# Nanobody variants against a cytidylate kinase-like protein

The target, a cytidylate kinase-like family protein from Eubacteriales: MKARTITISRQYGSGGHEVAKKLSEALGLPCYDNEVISLAAKESGAQLWEFQMAENLRDTNFIYNLSMIAPHSDIQEEPYSVKLFRAQSEAMAELAGRGPAVFVGRCGNFVLRQDPEAVHFFICGSLTKRTERAVAQYGLAERGAQREVDRVDRQRAAYYGVNTNWRWGDGSYYDLVINTDRLGVDGAVATILDYLNQLE

The starting nanobody: QVQLQESGGGLVQAGGSLRLSCAASGSVSSIVLTGWYRQAPGKEREFVAAIDTDDSTDYRDSVKGRFTISRDNAKNTVYLQMNSLKPEDTAVYYCAALSKGGGDSLDYWGQGTQVTVSS

The two are predicted to dock like this:
């Protein structure tokens, strides 16, 4: 099987992070999540927490959209959220340049869209099953759990939309969309490995 | 899952001081990072200060030396001591916490408290 860079996008509670870790182990590839933002912080001078919390800047959607529409003199007056996303994207591209890897979230399918050898996956599940996983395995309190799962996904969708102008989870932006309700994490991993094998 | 309640905001003259409090309740043992974020009208929210579980702190450059973040684990409360306040510090201040579970980070936010610094 040819070594390829893989991006994993996912709904909260779908098991997508577990899928990424198991793919990393099965393929012998590094799995980058925190390393992307650590490198971005080191190279930009911004604080690590700013990248972790950037996904929650939805209140700035209007300002961000204006800067994307306006003729840029650059740069110049772009929103800070745009600077953070650029730094994160550059770090991801640098890490991908070091060799094939697994990237989790952070708009990886958009950032690496021009890499013809990269393969992009979206891991999803029903709200019911995702809520069950979050409560049973992630320590989410049962009361209000479903609303919390929805909240996280809305934040991910907003972050993705603001930074990419693409629709989060739209199947046309991924090589495969996998629902883990029936297959579980192990079945999704097996399906991805078979898909990659078919690309040979 | 985690609830955050800010207090301590208000009106203060330039050069004055305020201490903000952020009391956490719920699943507080899962919190790995707590901090303060602020938003002035018409501007993006911006990072102010953060403290992790081993008391390592980070600050926005413009507040270093004037603001101090601290934690009282017995009360599950994080404080932001704001000294030498300037009119540009005027904003709604939000407490935020990052919780870890299942390989994902979850963030929780308070309702915000207004800080107004008059010249």
């Amino acid at each position: 099987m040819k070594a390829r860079t893989i991006t994993i996008s996912r709904q909260y509670g779908s098991g997508g992070h577990e899928v990424a870790k198991k793919l990393s182990e099965a393929l012998g590839l590094p799995c980058y999540d925190n390393e992307v933002i650590s490198l971005a912080a080191k190279e930009s001078g911004a604080q690590l927490w700013e990248f972790q919390m950037a996904e929650n800047l939805r209140d700035t959607n209007f300002i961000y959209n204006l800067s994307m529409i306006a003729p840029h003199s650059d740069i110049q007056e772009e929103p800070y959220s745009v600077k953070l996303f650029r730094a994160q994207s550059e770090a991801m591209a640098e890490l991908a340049g070091r060799g094939p890897a697994v990237f989790v979230g952070r708009c990886g399918n958009f950032v690496l869209r021009q890499d013809p050898e990269a393969v992009h996956f979206f891991i999803c599940g029903s709200l019911t099953k995702r809520t069950e996983r979050a409560v049973a395995q992630y320590g989410l309190a049962e009361r209000g759990a479903q609303r919390e799962v929805d909240r996280v996904d809305r934040q991910r969708a907003a972050y993705y939309g603001v930074n990419t102008n693409w629709r989060w989870g739209d199947g046309s932006y991924y090589d495969l969309v996998i629902n883990t309700d029936r297959l579980g994490v192990d079945g999704a991993v097996a399906t991805i490995l078979d898909y990659l094998n078919q690309l040979e | 899952q985690v609830q955050l309640q800010e207090s301590g905001g208000g009106l203060v003259q330039a050069g004055g001081s305020l201490r903000l409090s952020c009391a956490a309740s719920g699943s507080v043992s899962s919190i790995v990072l707590t901090g303060w974020y602020r938003q002035a009208p018409g501007k993006e929210r911006e990072f102010v200060a953060a403290i992790d579980t081993d008391d390592s702190t980070d600050y926005r450059d413009s507040v270093k030396g004037r603001f101090t973040i601290s934690r009282d684990n017995a009360k599950n409360t994080v404080y932001l001591q704001m000294n030498s306040l300037k009119p540009e510090d005027t904003a709604v201040y939000y407490c935020a916490a990052l919780s870890k579970g299942g390989g994902d980070s979850l963030d929780y936010w308070g309702q915000g408290t207004q800080v107004t610094v008059s010249s």

The binder's CDR3 loop lay against target Arg10, Tyr12 and the helix bearing Glu148, Arg151 and Arg156. Its framework and all three CDRs met another helical patch around target Trp49 and Met53. Numbering is sequential along each chain, with no antibody scheme applied.

All structures and outcomes here were computed predictions, untested by experiment.

## Round 1: L98W

Binder Leu98, in CDR3, rested against target Gln52. With tryptophan there, predicted affinity declined from that of the starting design. No reliable pose emerged, but the indole may have been too bulky.

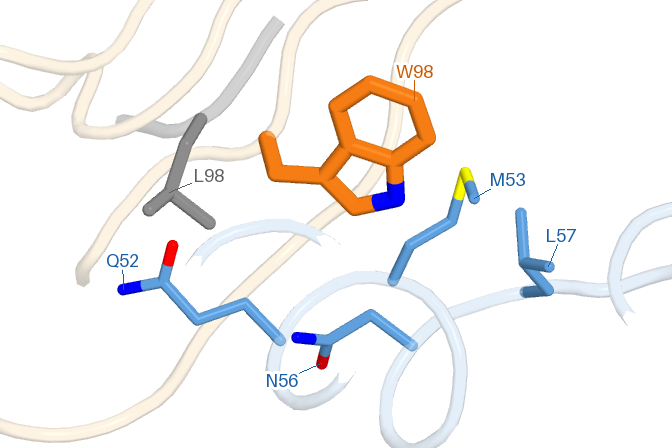
L98W near target Gln52, Met53, Asn56 and Leu57, with the old side chain gray, the new one orange and target residues blue. Only one of the repeated predictions is pictured each time, with dashes for its possible hydrogen bonds; the description keeps to bonds found in a majority of the models.

## Round 2: L98H and G102R

Both swaps lay in CDR3, where Leu98 met target Gln52 and Gly102 grazed target His17, Glu18 and Tyr138. Checked in silico, the pair looked like a downgrade. The complex could not be modelled confidently, and neither swap could be blamed alone.

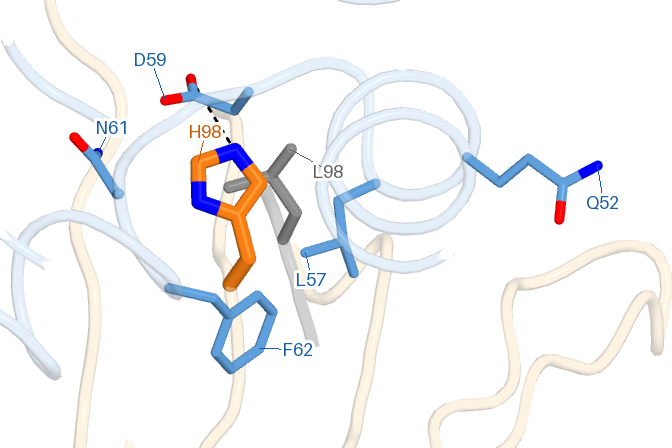
L98H with target Gln52, Leu57 and Phe62.

## Round 3: D104H

In CDR3, Asp104 formed salt bridges with target Arg10 and Arg156 and leaned on Tyr12. All told, the histidine variant was predicted to bind far more weakly. Its placement was uncertain, but losing a negative charge between two arginines was the likely cause.

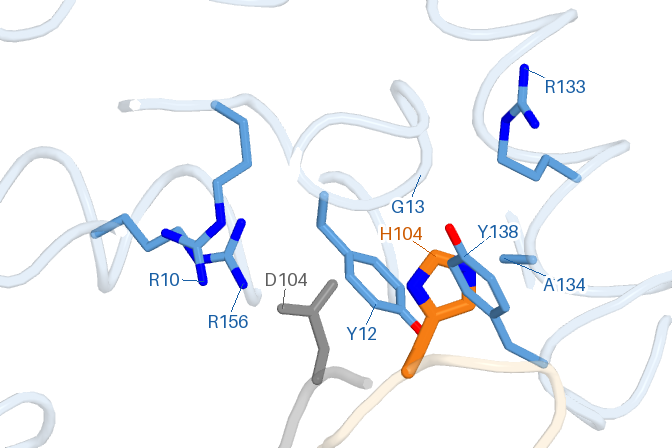
D104H laid onto the earlier pose, with target Arg10, Tyr12 and Arg156.

## Round 4: D58Y

Asp58, in CDR2, only brushed target Gln47. With D58Y, modelled affinity fell. There was no dependable pose, and so faint an original contact did not explain the loss.

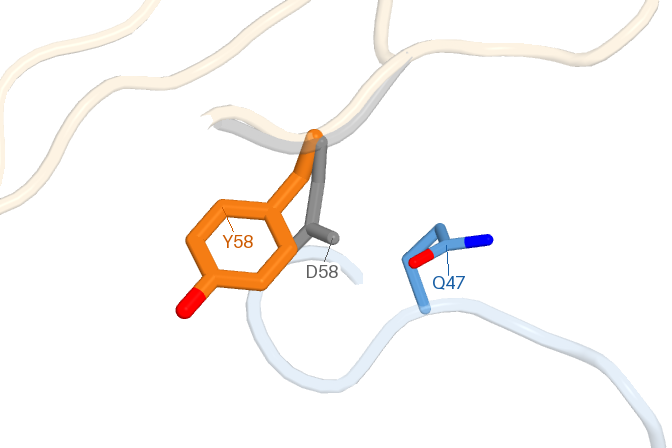
D58Y laid onto the earlier pose, beside target Gln47.

## Round 5: L33W and G102F

Leu33, in CDR1, lay against target Trp49, while binder Gly102 skimmed target His17, Glu18 and Tyr138. Predicted affinity showed a steep decline from the best design so far. No trustworthy pose resulted; either large ring, or both, might have crowded the interface.

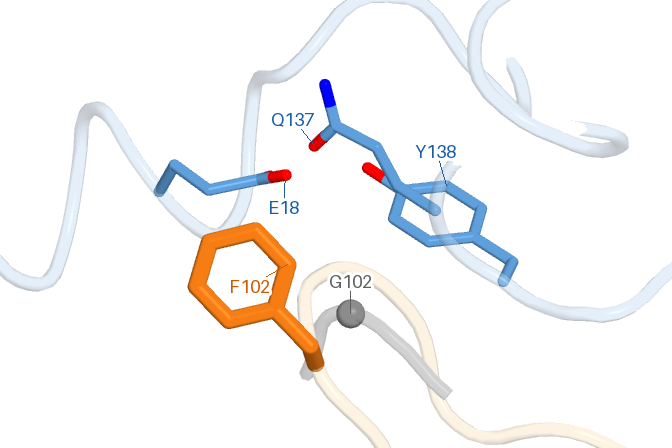
G102F with target Glu18, Gln137 and Tyr138.

## Round 6: D107L

Asp107, in CDR3, touched target Met53 and Asn56 and held Arg151 through a salt bridge and a backbone hydrogen bond. In silico, leucine looked like a downgrade. The pose was unresolved, but leucine cannot form a salt bridge, which probably mattered.

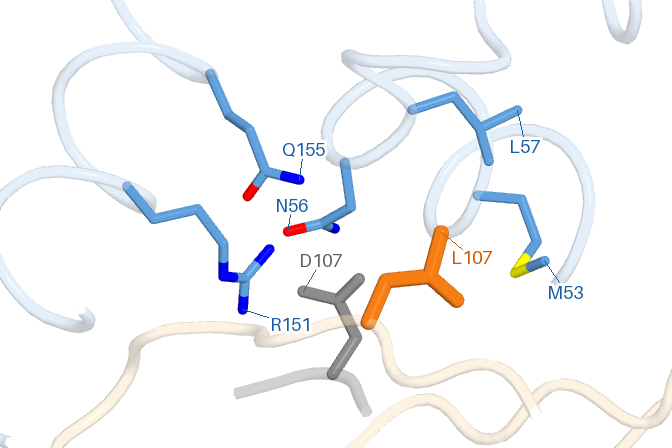
D107L with target Met53, Asn56, Arg151 and Gln155.

## Round 7: G103Y

Gly103, in CDR3, scarcely reached target His17. Overall, the tyrosine variant was predicted to bind far more strongly, and it became the best design so far.

Tyr103 packed against target His17, Glu18 and Lys21. The pose shifted, adding hydrogen bonds from the binder's Gly101 backbone to target Tyr12 and from binder Asp107 to target Gln155. A broad ring with a polar tip plausibly suited this charged helix surface, which glycine had left uncovered.

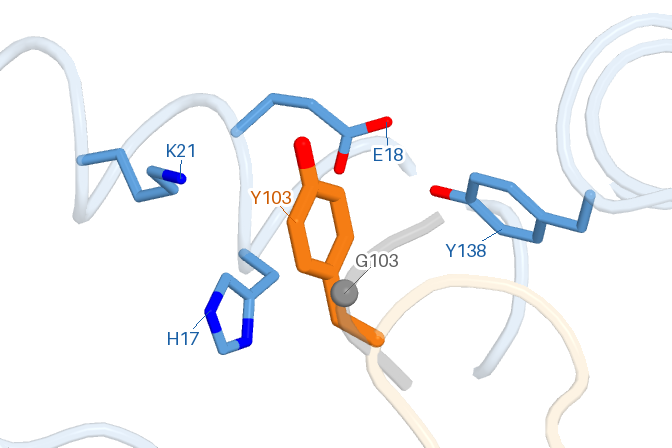
G103Y with target His17, Glu18 and Lys21.

## Round 8: D52S

Asp52, in CDR2, had no lasting contact with the target. With D52S, computed affinity stayed about where it was, and the swap was not kept. Serine found no steady partner either, suggesting that this position contributed little.

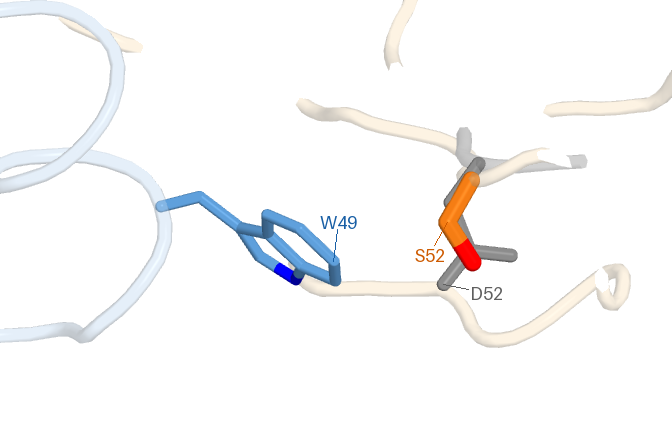
D52S with target Trp49.

## Round 9: L106K

Leu106, in CDR3, nestled against target Tyr12 and Val152. Lysine brought a large predicted decline from the best design so far. No convincing pose was found; burying a charge against these largely nonpolar side chains was probably costly.

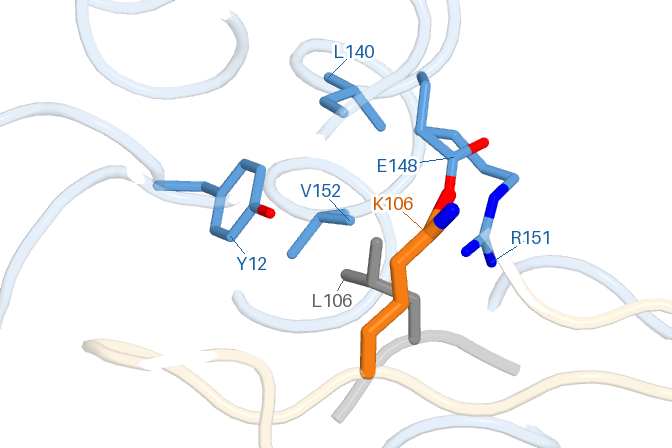
L106K with target Tyr12, Glu148 and Val152.

## Round 10: L106F

The same leucine, beside target Tyr12 and Val152, was swapped for phenylalanine. Checked computationally, this looked like a severe downgrade. The ring kept both contacts, but the pose shifted and binder Gln1 lost its packing against target Ala141. Shape apparently mattered here as well as hydrophobicity.

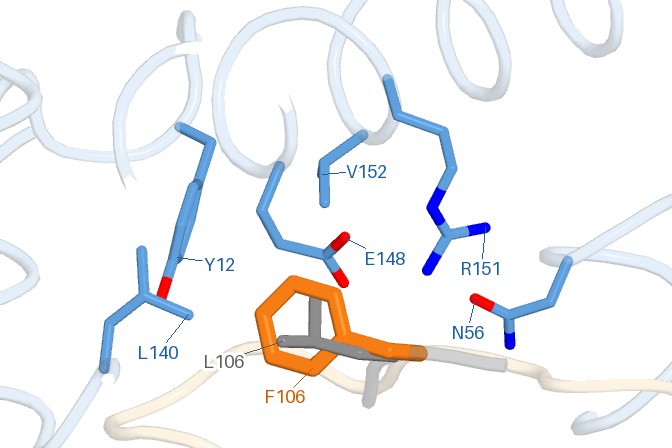
L106F with target Tyr12, Leu140 and Val152.

## Round 11: G101F

Gly101, in CDR3, hydrogen-bonded to target Tyr12 through its backbone. On balance, the phenylalanine variant was expected to bind more strongly, and it was carried forward.

Phe101 kept that bond and added packing against target Tyr138, Gly139 and Leu140. The newly covered surface seemingly outweighed a contact lost as the pose shifted, between binder Glu44 and target Pro79.

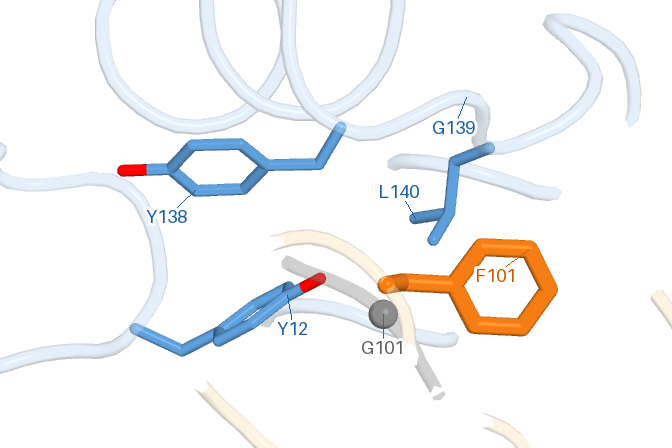
G101F with target Tyr12, Tyr138, Gly139 and Leu140.

## Round 12: D107Y

Binder Asp107 now touched target Asn56, hydrogen-bonded to Gln155 and retained both links to Arg151. With D107Y, predicted affinity fell. In a different pose, tyrosine kept the backbone bond to Arg151 but merely rested against Gln155. As with leucine, the missing salt bridge was a likely cause.

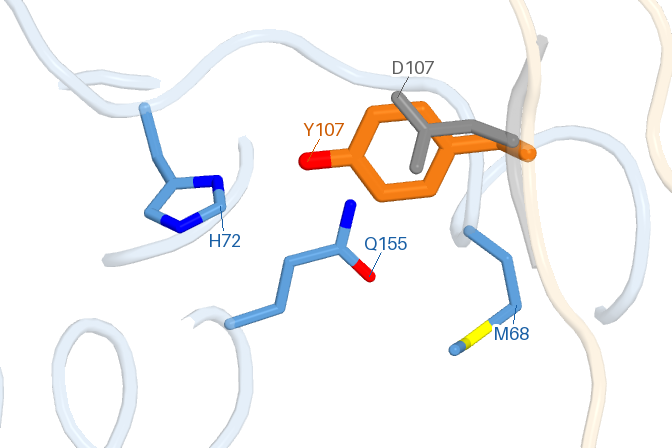
D107Y with target Met68, His72 and Gln155, the old binder laid onto the new pose.

## Round 13: D104K

Binder Asp104 still bridged target Arg10 and Arg156 beside Tyr12. Lysine produced a sharp decline in computed affinity from the best design so far. The binder could not be placed reliably, but a positive charge would probably repel both arginines. Together with D104H, this argued for an acidic residue here.

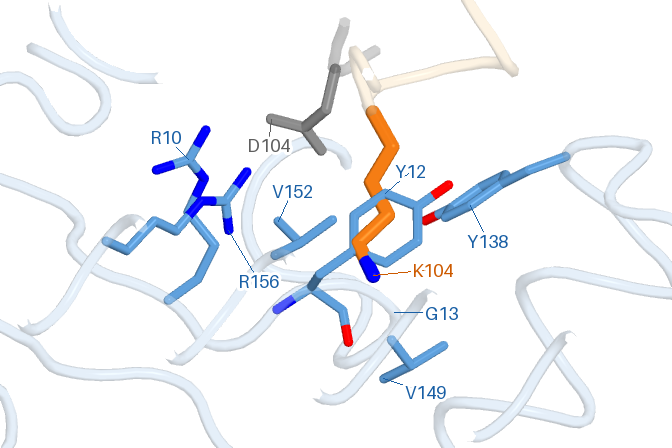
D104K laid onto the earlier pose, with target Arg10, Tyr12 and Arg156.

## Round 14: L33S and A50F

Leu33 in CDR1 and Ala50 in CDR2 both touched target Trp49. In silico, the pair of swaps looked like an upgrade, and both were kept.

Ser33 and Phe50 each packed against Trp49, and the serine also hydrogen-bonded to it. Binder Glu44 gained packing against target Pro79 and Tyr80. Shrinking one side chain may have made room for the other, although their contributions could not be separated.

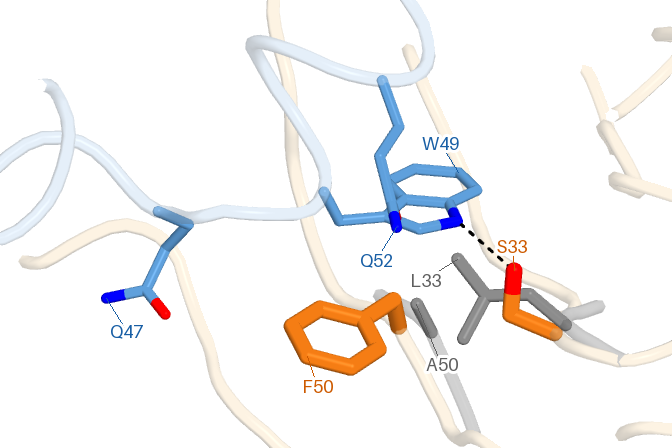
L33S and A50F with target Gln47, Trp49 and Gln52.

## Round 15: S33A

This swap removed the hydroxyl from binder Ser33, which touched and hydrogen-bonded to target Trp49. All told, the variant was predicted to bind more weakly.

Alanine made no stable contact. Binder Tyr37 also lost its packing against Trp49, while target Gln47 lost its contact with binder Phe47 and its hydrogen bond with binder Asp58. The hydroxyl probably helped seat this whole face.

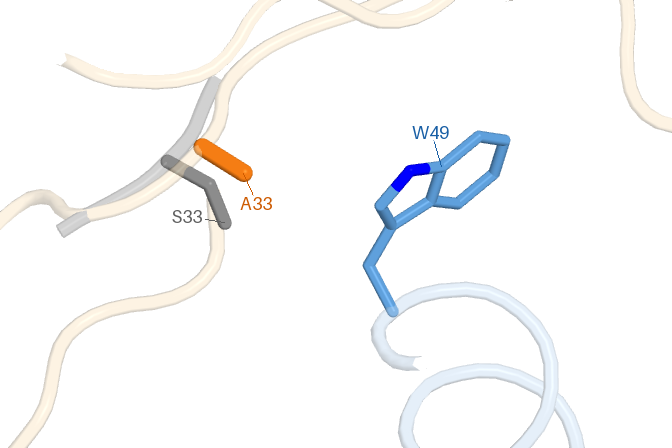
S33A beside target Trp49.

## Round 16: A96G

Ala96, at the base of CDR3, sat against target Trp49. With A96G, modelled affinity was essentially unchanged, so alanine stayed. Glycine only grazed target Trp49 and Met53, but a new backbone hydrogen bond from binder Ser105 to target Asn56 may have compensated.

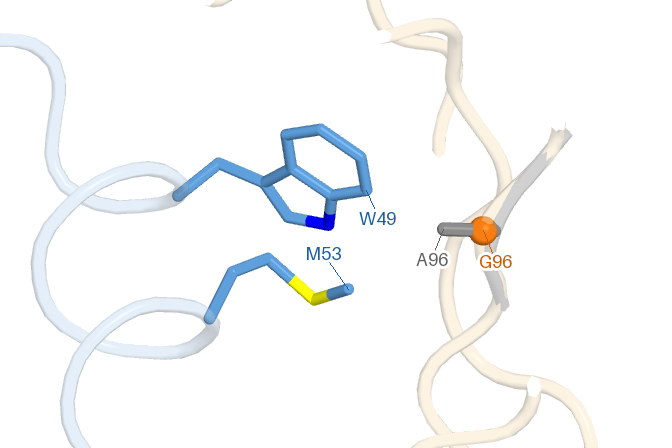
A96G with target Trp49 and Met53.

## Round 17: G102Q

Binder Gly102 now made only glancing contact with target Tyr138. Glutamine gave a predicted decline from the best design so far.

Gln102 packed against Tyr138 and bonded to it backbone to backbone, and binder Tyr103 reached it too. However, binder Phe101 lost its hydrogen bond to target Tyr12, and binder Phe47 lost target Gln47. Glycine may have allowed a loop shape worth more than the added contacts.

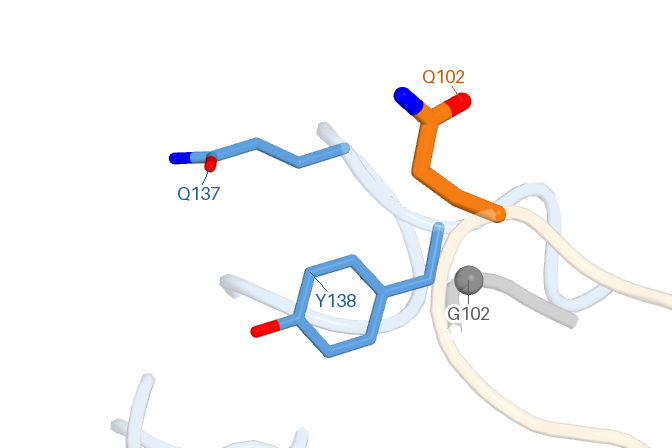
G102Q with target Gln137 and Tyr138.

## Round 18: Y103Q and D107L

Binder Tyr103 covered target His17, Glu18 and Lys21, while binder Asp107 engaged target Asn56, Arg151 and Gln155. Checked computationally, the pair looked like a major downgrade.

In a shifted pose, Gln103 kept only His17. Leu107 touched target Met53 and Asn56 and made backbone hydrogen bonds to Arg58 and Arg151, but the salt bridge was gone. Binder Ser33 lost its bond to target Trp49, and binder Phe47 lost target Gln47 and Glu50. Both swaps plausibly contributed, though Y103Q was never tried alone.

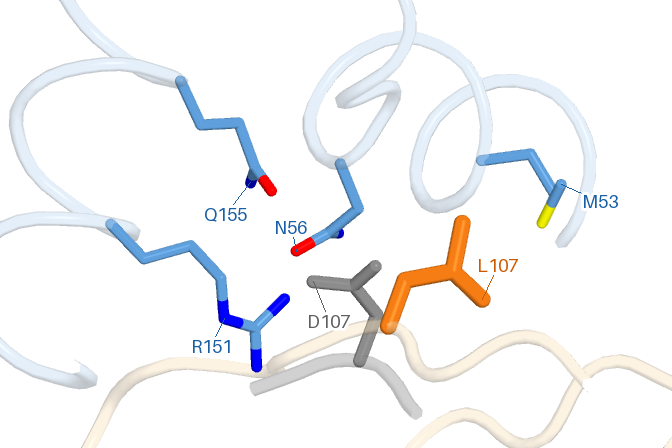
D107L with target Met53, Asn56, Arg151 and Gln155.

## The overall best: L33S, A50F, G101F and G103Y

The design from round 14 ranked highest. It had a confidently modelled interface and was predicted to bind far more strongly than the start.

Its sequence: QVQLQESGGGLVQAGGSLRLSCAASGSVSSIVSTGWYRQAPGKEREFVAFIDTDDSTDYRDSVKGRFTISRDNAKNTVYLQMNSLKPEDTAVYYCAALSKFGYDSLDYWGQGTQVTVSS

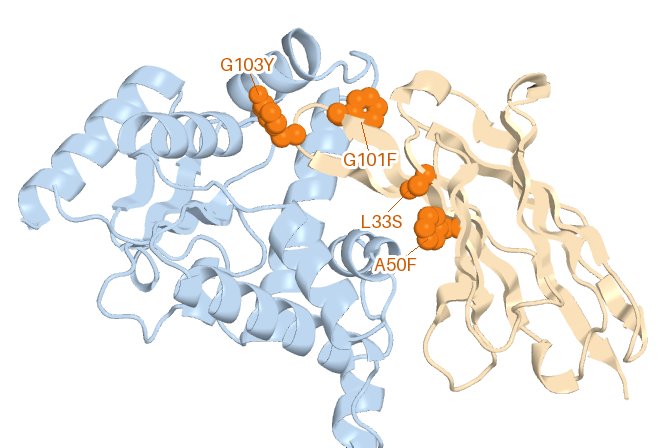
The whole final complex, with the target pale blue, the binder pale orange and the side chains changed from the start as orange spheres.

## What this target wants from a binder

In CDR3, the predictions favored aspartate at 104, facing target Arg10 and Arg156, and at 107, facing Arg151 and Gln155. They also favored aromatic rings at 103, against the target's His17 helix, and at 101, over target Tyr138 to Leu140. Leucine was preferred at both 106 and 98.

Around target Trp49, they favored a small hydrogen-bonding side chain at binder position 33 paired with phenylalanine at 50. Framework residues Tyr37, Phe47 and Trp109 completed that face, although they were never varied.

The predictions argued against removing either CDR3 charge, putting lysine or phenylalanine at 106, placing tryptophan at 98 or tyrosine at 58, and replacing Gly102. Added bulk was favored where it covered open target surface while leaving the main polar contacts intact.